Mutating a minibinder against a DUF2384 domain-containing protein

The target is a DUF2384 domain-containing protein from Deferribacterales, possibly a single domain of it.

Target sequence: MLANREEFLPEHIDPKKLNHVALKSFFNICEKWGIKSYKDQMTLLGLTSKSTFYEWKKNLQGNLSKDTLERISYILGIYKALQILLPYSANEWIKTKNPIFDDRTPLEIMLKGRVADLYIIKRYLDAERGSLYD

Starting binder sequence: MSKEELKKLAKEVKEVFKNADPEEVVKVALELGDKFNLSKVKRFHGRMLALVMLDAIHKLIEKGDYEKAGKVAEEILRRLR

This is the structural model for those sequences.
């Protein structure tokens, strides 16, 4: 399984367009999932600067690090998997305690702040998607 | 039954799934997925099964199949309350 999204980017992709789409997607997903806290959103992005965060949110543009782009890639993958698995109950799933995660919610795991935490959730959902395809 | 009444039933189903014995929830969800021919539920075996069943009820409500949505929800409540 390939974990590094950058290996698949064509060399002619405009970095400004990529960063714009990534941020737009991220904030749309936060809206869909009801993640309203700026601290939570910064944690998901791997940001520590509140001023950078609000600049990115206002402009939907910025110089995203590889780490932030990887985080957004995993979050988008999680969102897409949930749209397939639970088109009507995705929000409930991310906020429901789950024995697989030691009775933590998937959102609590995602908010631990590490890229690996996002990957754990994405990998779990990718496996569940595989069980739906015969 | 109205769309609003069905949404109330779906909330009751959600609470019952949350509070019931997880093994009984899985058993009931699989049995009712088969009984009501809910194809996604029937193909699912993991611990997301309660949410997949709830998602199936919401799908029935949104496509206007209120009779089936109500029957599924009421049978879940009958078995797990």
């Amino acid at each position: 399984m390939l974990a590094n999204r950058e290996e698949f980017l064509p060399e002619h992709i405009d970095p400004k367009k990529l960063n714009h789409v990534a941020l737009k997607s991220f904030f749309n997903i936060c809206e869909k999932w009801g993640i309203k806290s700026y601290k939570d959103q910064m944690t998901l992005l791997g940001l520590t600067s509140k001023s950078t965060f609000y600049e990115w949110k206002k402009n939907l543009q910025g110089n995203l690090s590889k780490d932030t782009l990887e985080r957004i890639s995993y979050i988008l993958g999680i969102y897409k998997a949930l749209q397939i698995l639970l088109p009507y109950s995705a929000n409930e799933w991310i906020k429901t305690k789950n024995p697989i995660f030691d009775d933590r919610t998937p959102l609590e795991i995602m908010l631990k702040g590490r890229v690996a935490d996002l990957y754990i959730i994405k990998r779990y959902l990718d496996a569940e998607r595989g069980s739906l395809y015969d | 039954m109205s769309k609003e009444e069905l949404k109330k039933l779906a909330k009751e189903v959600k609470e019952v799934f949350k509070n019931a014995d997880p093994e009984e929830v899985v058993k009931v969800a699989l049995e009712l997925g088969d009984k009501f021919n809910l194809s996604k539920v029937k193909r699912f075996h993991g611990r997301m099964l309660a949410l997949v069943m709830l998602d199936a009820i919401h799908k029935l409500i949104e496509k206007g199949d209120y009779e089936k949505a109500g029957k599924v929800a009421e049978e879940i409540l009958r078995r797990l309350r």

All the structures and binding effects described here are computed, and none has been measured.

Round 1 tries R43V in the binder's third helix. The starting design cannot be placed reliably on the target, so Arg43 has no known partner. Applied to this binder, R43V yields predicted binding about equivalent to the start. The variant's placement is just as uncertain, so little can be learned about the chemistry, and the starting design remains the incumbent.

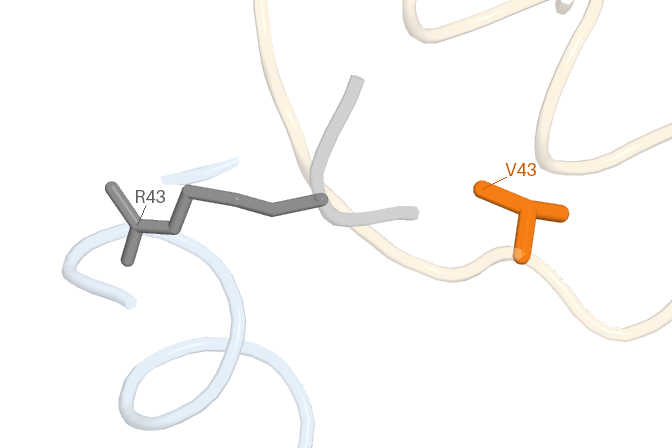
R43V, with the old binder laid onto the new pose and no target residue near enough to draw; close-ups show old side chains in gray, new ones in orange and target residues in blue. In every panel, a dashed line is a polar contact in that particular model; the text follows the consensus of the predictions, so the two can differ.

Round 2 makes K14L+V52K, in the binder's first and fourth helices, where neither old residue has contacts that can be trusted. The predicted direction for binding is sharply upward, and the pair is carried forward. A defined interface appears, with Leu14 resting against target Glu92, while Lys52 lies along target Leu86 and hydrogen bonds to the backbone of target Leu85. Lysine suits such a spot, having a greasy stem and a polar tip, but this round cannot divide the credit between the mutations.

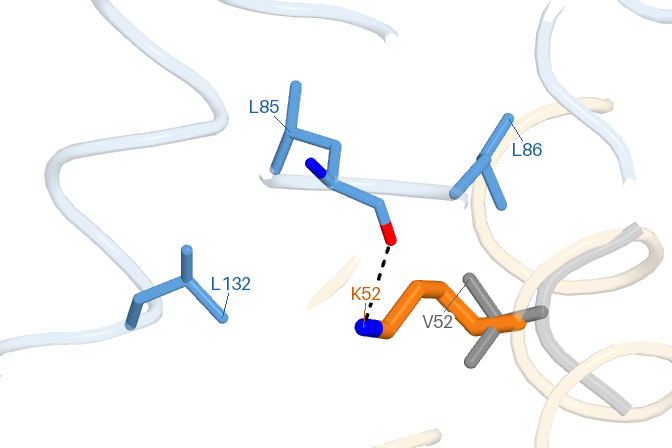
V52K beside target Leu85, Leu86 and Leu132.

Round 3 tests R43K. In the incumbent, binder Arg43 forms a salt bridge with target Asp134 and uses its backbone to hydrogen bond to target Ser131. The takeaway is that predicted binding holds steady, so the incumbent stays. Lys43 only grazes target Glu128 and Ser131, while binder Lys18 gains a salt bridge to target Glu92. Either the new pairing offsets the old one, or neither contributes much.

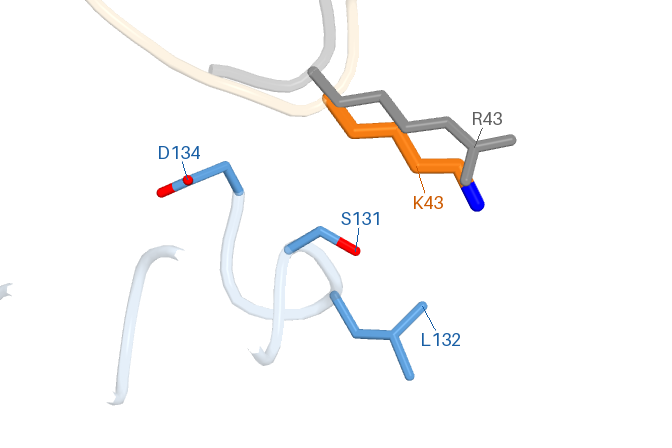
R43K with target Ser131, Leu132 and Asp134.

Round 4 brings E62D to the binder's fourth helix, where Glu62 leans on target Tyr88. My read is a probable gain in predicted affinity, and this variant becomes the incumbent. Asp62 keeps the contact and adds a hydrogen bond to Tyr88. The charge is unchanged, so the likely advantage is geometric: the shorter side chain holds its carboxylate where the tyrosine can use it.

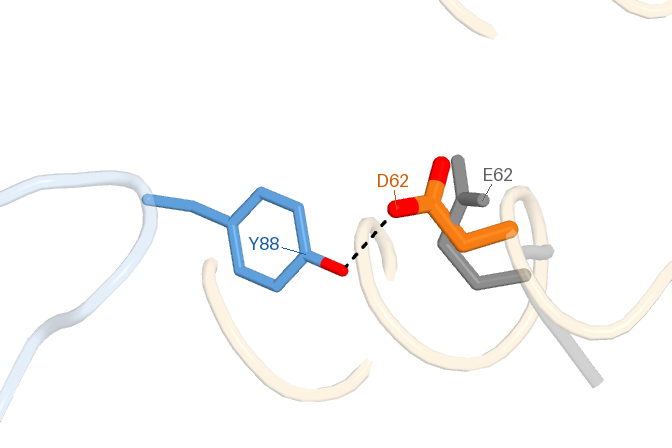
E62D next to target Tyr88.

Round 5 repeats R43K on the new incumbent, where binder Arg43 touches target Ser131 and bonds to it through the backbone. The mutation yields a binder predicted to be about as tight as the incumbent, and it is not kept. Lys43 preserves the backbone bond and adds a hydrogen bond to the backbone of target Asp134. Either long, positive side chain seems to serve here.

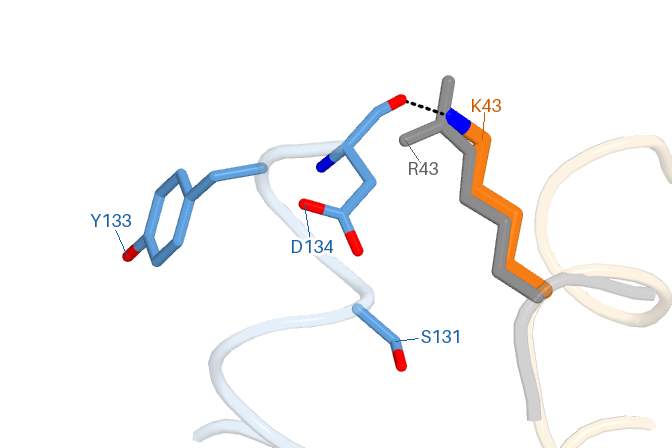
R43K with target Ser131, Tyr133 and Asp134.

Round 6 combines F44N+L51I. Binder Phe44, in a loop, sits against target Leu85, Glu128, Ser131 and Leu132, while Leu51, in the fourth helix, covers target Leu86, Ser89, Glu92 and Trp93. Predicted binding heads steeply downward, and the pair is dropped. The binder no longer settles into a reliable position. Asparagine gives up a broad nonpolar ring, and isoleucine branches close to the helix backbone, so either could spoil the fit.

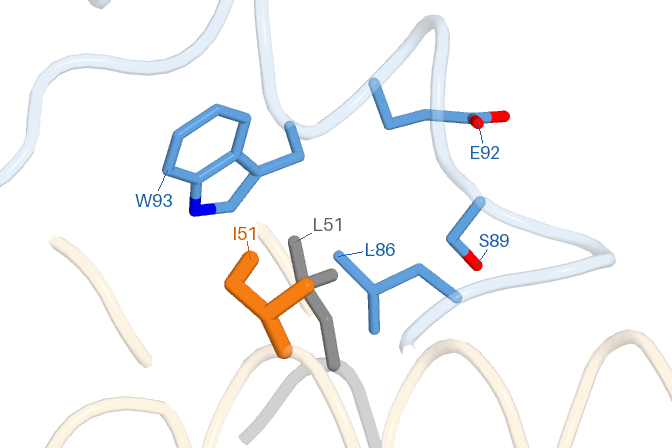
L51I among target Leu86, Ser89, Glu92 and Trp93.

Round 7 changes the same binder leucine alone, with L51M, over target Leu86, Ser89, Glu92 and Trp93. The upshot is essentially unchanged predicted binding, and Leu51 stays. Met51 lets go of Ser89 but reaches target Thr96, keeping the other partners. This looks like an even trade, in which a flexible hydrophobic chain covers the patch about as well as leucine.

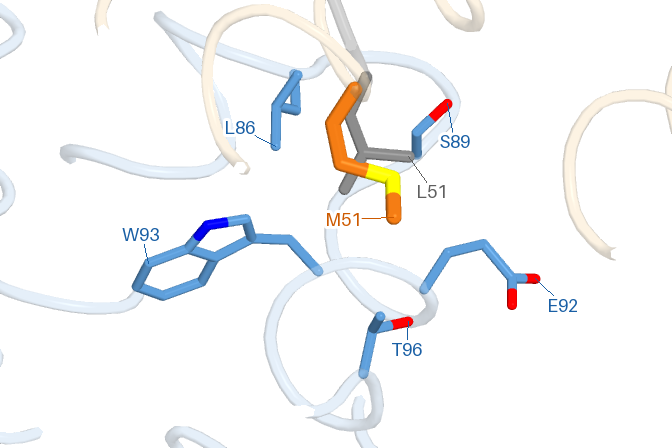
L51M among target Leu86, Ser89, Glu92, Trp93 and Thr96.

Round 8 introduces D55P in the fourth helix. Binder Asp55 touches target Leu86 and Tyr88, and hydrogen bonds to the backbone of Tyr88 and Ser89 and to the Ser89 side chain. I read the prediction as a probable large loss in affinity, and the incumbent stands. No dependable binding arrangement remains. Proline cannot replace the carboxylate's hydrogen bonds and tends to kink helices, so it may damage both the contact and its support.

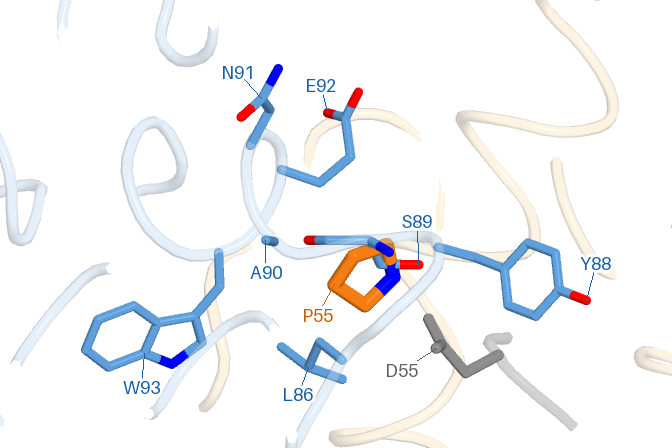
D55P laid onto the earlier design's pose, near target residues including Leu86, Tyr88, Ser89 and Trp93.

Round 9 tries L54M, at a fourth-helix residue that only brushes target Ser89. It yields a looser binder in the prediction and is set aside. Met54 brushes Ser89 just as lightly, but binder Arg47 loses its hydrogen bond to the backbone of target Lys97. The contacts at position 54 do not explain the result, and the effect may be indirect, through the seating of the helix.

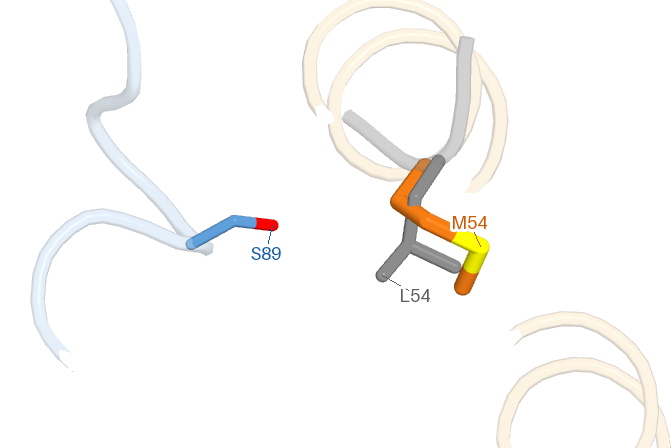
L54M near target Ser89.

Round 10 makes K52I, replacing the binder lysine that lies along target Leu86 and bonds to the backbone of target Leu85. The computed direction is strongly downward, so Lys52 is retained. Ile52 scarcely reaches either leucine. Elsewhere, binder Arg43 stops resting on target Ser131, and binder His45 loses its hydrogen bond to target Glu128. Despite the nonpolar neighbors, this site appears to need reach and a hydrogen bond donor, and isoleucine offers neither.

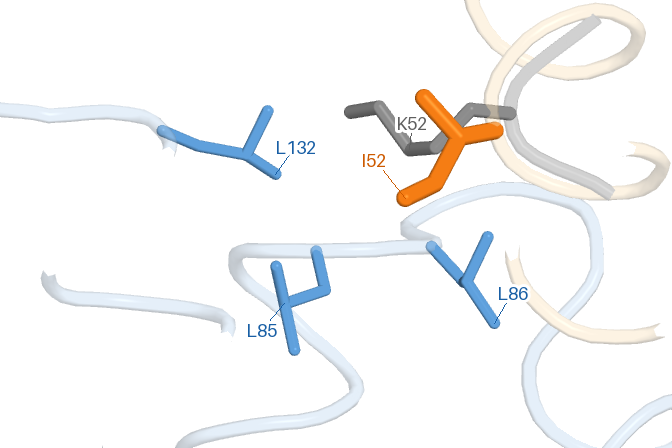
K52I beside target Leu85, Leu86 and Leu132.

Round 11 applies L14K, restoring the starting residue where binder Leu14 meets target Glu92. The takeaway is that predicted binding deteriorates badly, and leucine stays. Lys14 still touches Glu92 but forms no salt bridge. Binder His45 loses its bond to target Glu128, and binder Arg47 loses its hold on target Thr96 and Lys97. This reversal shows that Leu14 matters in its own right, perhaps by steadying the binder's helices. A nearby opposite charge does not guarantee a useful pairing.

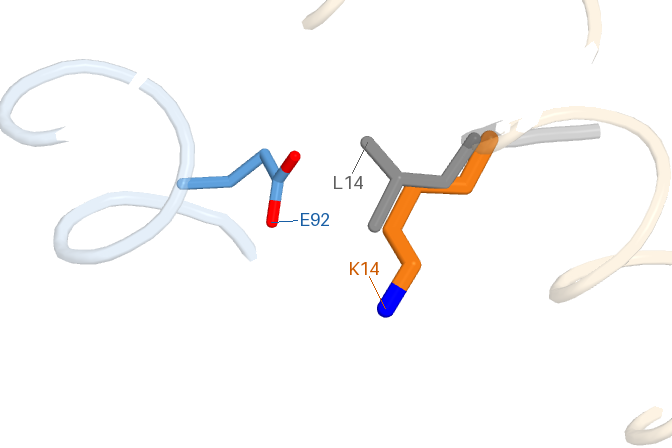
L14K next to target Glu92.

Round 12 pairs K40S+L51R. Binder Lys40, in the third helix, has no lasting partner on the target, whereas Leu51 covers target Leu86, Ser89, Glu92 and Trp93. My read is that predicted affinity probably falls a long way, and neither mutation is kept. The binder's position becomes uncertain. Pressing a charged arginine against Leu86 and Trp93 is the likelier cause, although a contribution from K40S cannot be excluded.

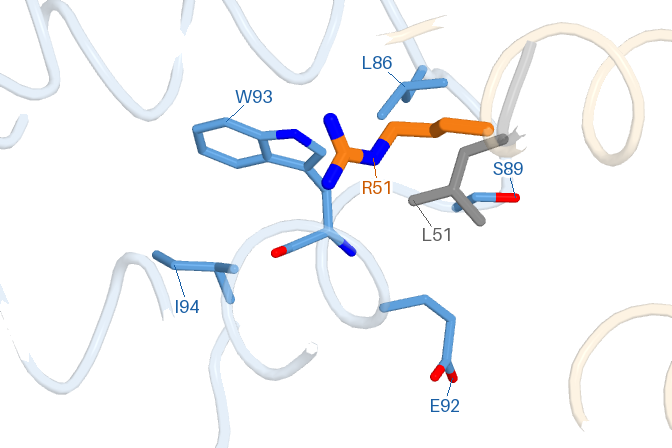
L51R laid onto the earlier design's pose, near target Leu86, Ser89, Glu92, Trp93 and Ile94.

Round 13 tests D62L, where binder Asp62 both touches target Tyr88 and hydrogen bonds to it. This yields a binder predicted to be much looser, and it is discarded. Leu62 keeps the touch without the bond. Binder Leu51 also slips off target Ser89, while binder Lys18 gains contact with target Thr96. Glutamate and leucine both reach Tyr88, yet only aspartate bonds to it, which suggests that the bond is what counts.

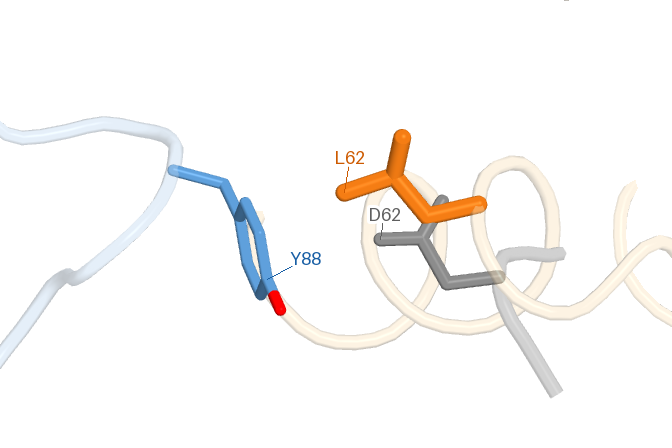
D62L next to target Tyr88.

Round 14 puts H45Y in the binder's loop, where His45 hydrogen bonds to target Glu128. Predicted binding moves far downward, leaving the incumbent in place. Tyr45 finds no consistent partner, and binder Arg43 loses both its contact and its backbone bond with target Ser131. Tyrosine can donate a hydrogen bond too, but its greater length probably misplaces the donor and unsettles this stretch of the binder.

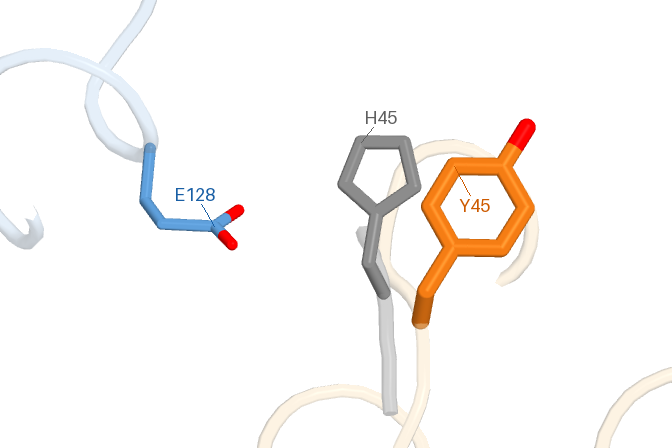
H45Y near target Glu128.

Round 15 makes K18H+L51N. Binder Lys18, in the first helix, skims target Thr96, and Leu51 sits on target Leu86, Ser89, Glu92 and Trp93. The upshot is weaker predicted binding, so both are dropped. His18 meets target Pro99 and binder Asp55 settles against Ser89, but Asn51 keeps only Leu86. Binder Phe44 and His45 part from target Glu128, and Arg47 loses its bond to target Lys97. A small polar residue probably leaves the patch under position 51 poorly covered, though the mutations are not tested separately.

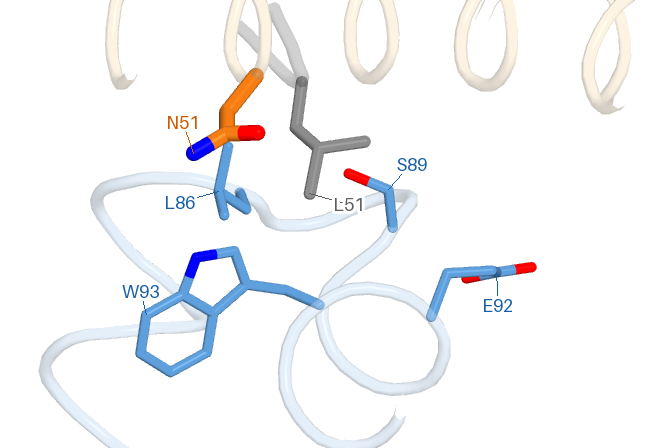
L51N among target Leu86, Ser89, Glu92 and Trp93.

Round 16 tries L51F, again replacing the binder leucine over target Leu86, Ser89, Glu92 and Trp93. My read is a likely gain in computed affinity, and the variant takes over as the incumbent. Phe51 keeps all of leucine's partners and adds target Thr96. Methionine reached Thr96 while giving up Ser89, whereas the broad aromatic ring spans both, which plausibly explains the benefit.

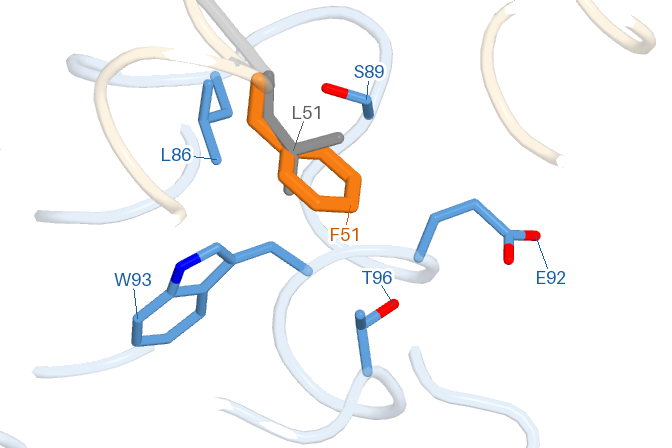
L51F among target Leu86, Ser89, Glu92, Trp93 and Thr96.

Round 17 combines F51Q+K59H in the fourth helix. Binder Phe51 covers target Leu86, Ser89, Glu92, Trp93 and Thr96, and Lys59 rests on target Tyr88. The pair yields a far looser binder by prediction and is not adopted. Gln51 retains only Leu86 and Trp93, and the binder moves on the target. Its Leu14, Pro22 and Arg43 lose contacts with target Glu92, Pro99 and Leu132, respectively. His59 gains a hydrogen bond to Tyr88, and binder Arg47 a salt bridge to target Glu128, but these apparently cannot compensate. Losing the aromatic ring is the likelier culprit, though it is not isolated.

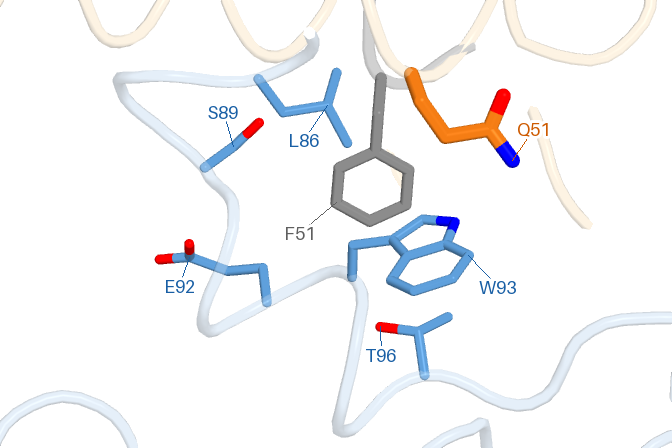
F51Q among target Leu86, Ser89, Glu92, Trp93 and Thr96.

Round 18 tests D55Y, at the binder aspartate that touches target Leu86 and hydrogen bonds to target Tyr88 and Ser89. The predicted direction is steeply downward, and Asp55 stays. Tyr55 leans on target Pro87 and Tyr88 without those bonds. Binder Lys52 comes away from Leu86, and binder Lys59 and Asp62 from Tyr88, despite new polar links from binder Lys18 to target Glu92 and binder His45 to target Glu128. The bulky ring probably pries the helix away from a loop that a small carboxylate fits closely.

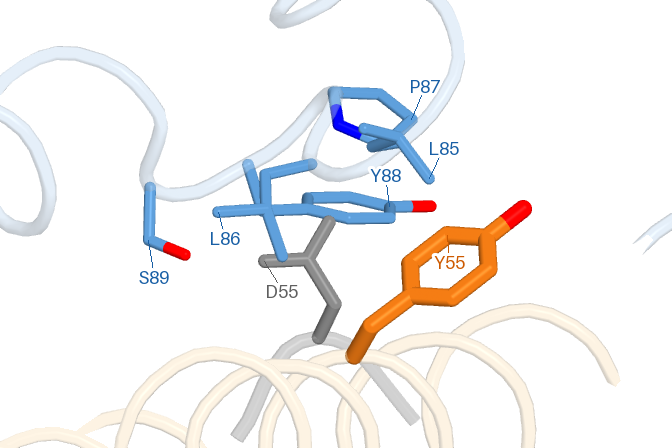
D55Y beside target Leu85, Leu86, Pro87, Tyr88 and Ser89.

Round 19 makes F44E+R47Y. Binder Phe44 sits against target Leu85, Glu128, Ser131 and Leu132, while Arg47, in the fourth helix, lies over target Thr96 and Asn98 and bonds to the Lys97 backbone. The takeaway is that predicted binding deteriorates, and the incumbent is kept. Glu44 has no stable partner, and Tyr47 touches only target Pro99. Binder His45 gains contact with Ser131, but Phe51 loses target Ser89 and Lys52 loses target Leu85 and Leu86. Either an acid near Glu128 and the leucines or the loss of arginine's backbone bond could be responsible.

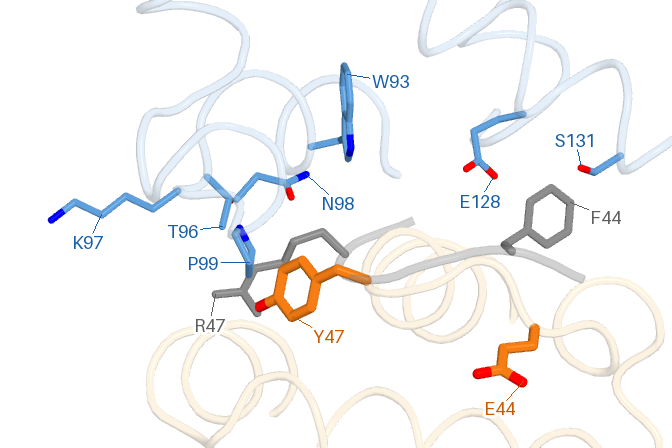
F44E+R47Y with target Trp93, Thr96, Lys97, Asn98, Pro99, Glu128 and Ser131.

The best design overall comes from round 16 and carries K14L+L51F+V52K+E62D. It is predicted to bind far better than the start, with a confidently modelled interface.

Final binder sequence: MSKEELKKLAKEVLEVFKNADPEEVVKVALELGDKFNLSKVKRFHGRMLAFKMLDAIHKLIDKGDYEKAGKVAEEILRRLR

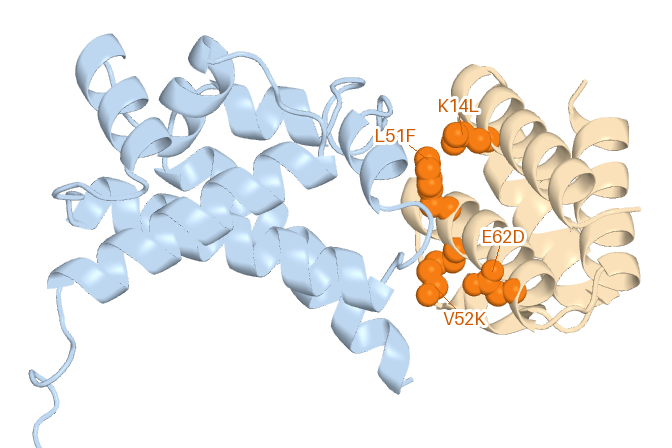
The whole final complex, with the target in pale blue, the binder in pale orange and the side chains that differ from the start as orange spheres.

The predictions favor a binder whose fourth helix brings nonpolar bulk to target Leu86 and Trp93 and well-placed hydrogen bonds to the loop containing Leu86 through Ser89. Binder position 51 does best with phenylalanine and tolerates leucine or methionine. Position 52 favors lysine, which reaches the target's Leu85 backbone. Positions 55 and 62 favor aspartate, the first bonding to target Tyr88 and Ser89 and the second to Tyr88. Binder Met48 adds contact with Leu86 and Trp93, and His58 with Tyr88, though neither was varied.

Around this center, the predictions favor leucine at binder positions 14 and 54 and histidine at 45, while 43 accepts arginine or lysine. Binder Phe44, against target Leu85 and Leu132, and Arg47, at the target's Lys97 backbone, look worth keeping, although they were changed only in pairs. The predictions argue against proline or tyrosine at 55, nonpolar replacements at 52 and 62, tyrosine at 45, lysine at 14 and methionine at 54. Less certainly, since the evidence comes from paired mutations, they also disfavor polar or charged side chains at 44 and 51.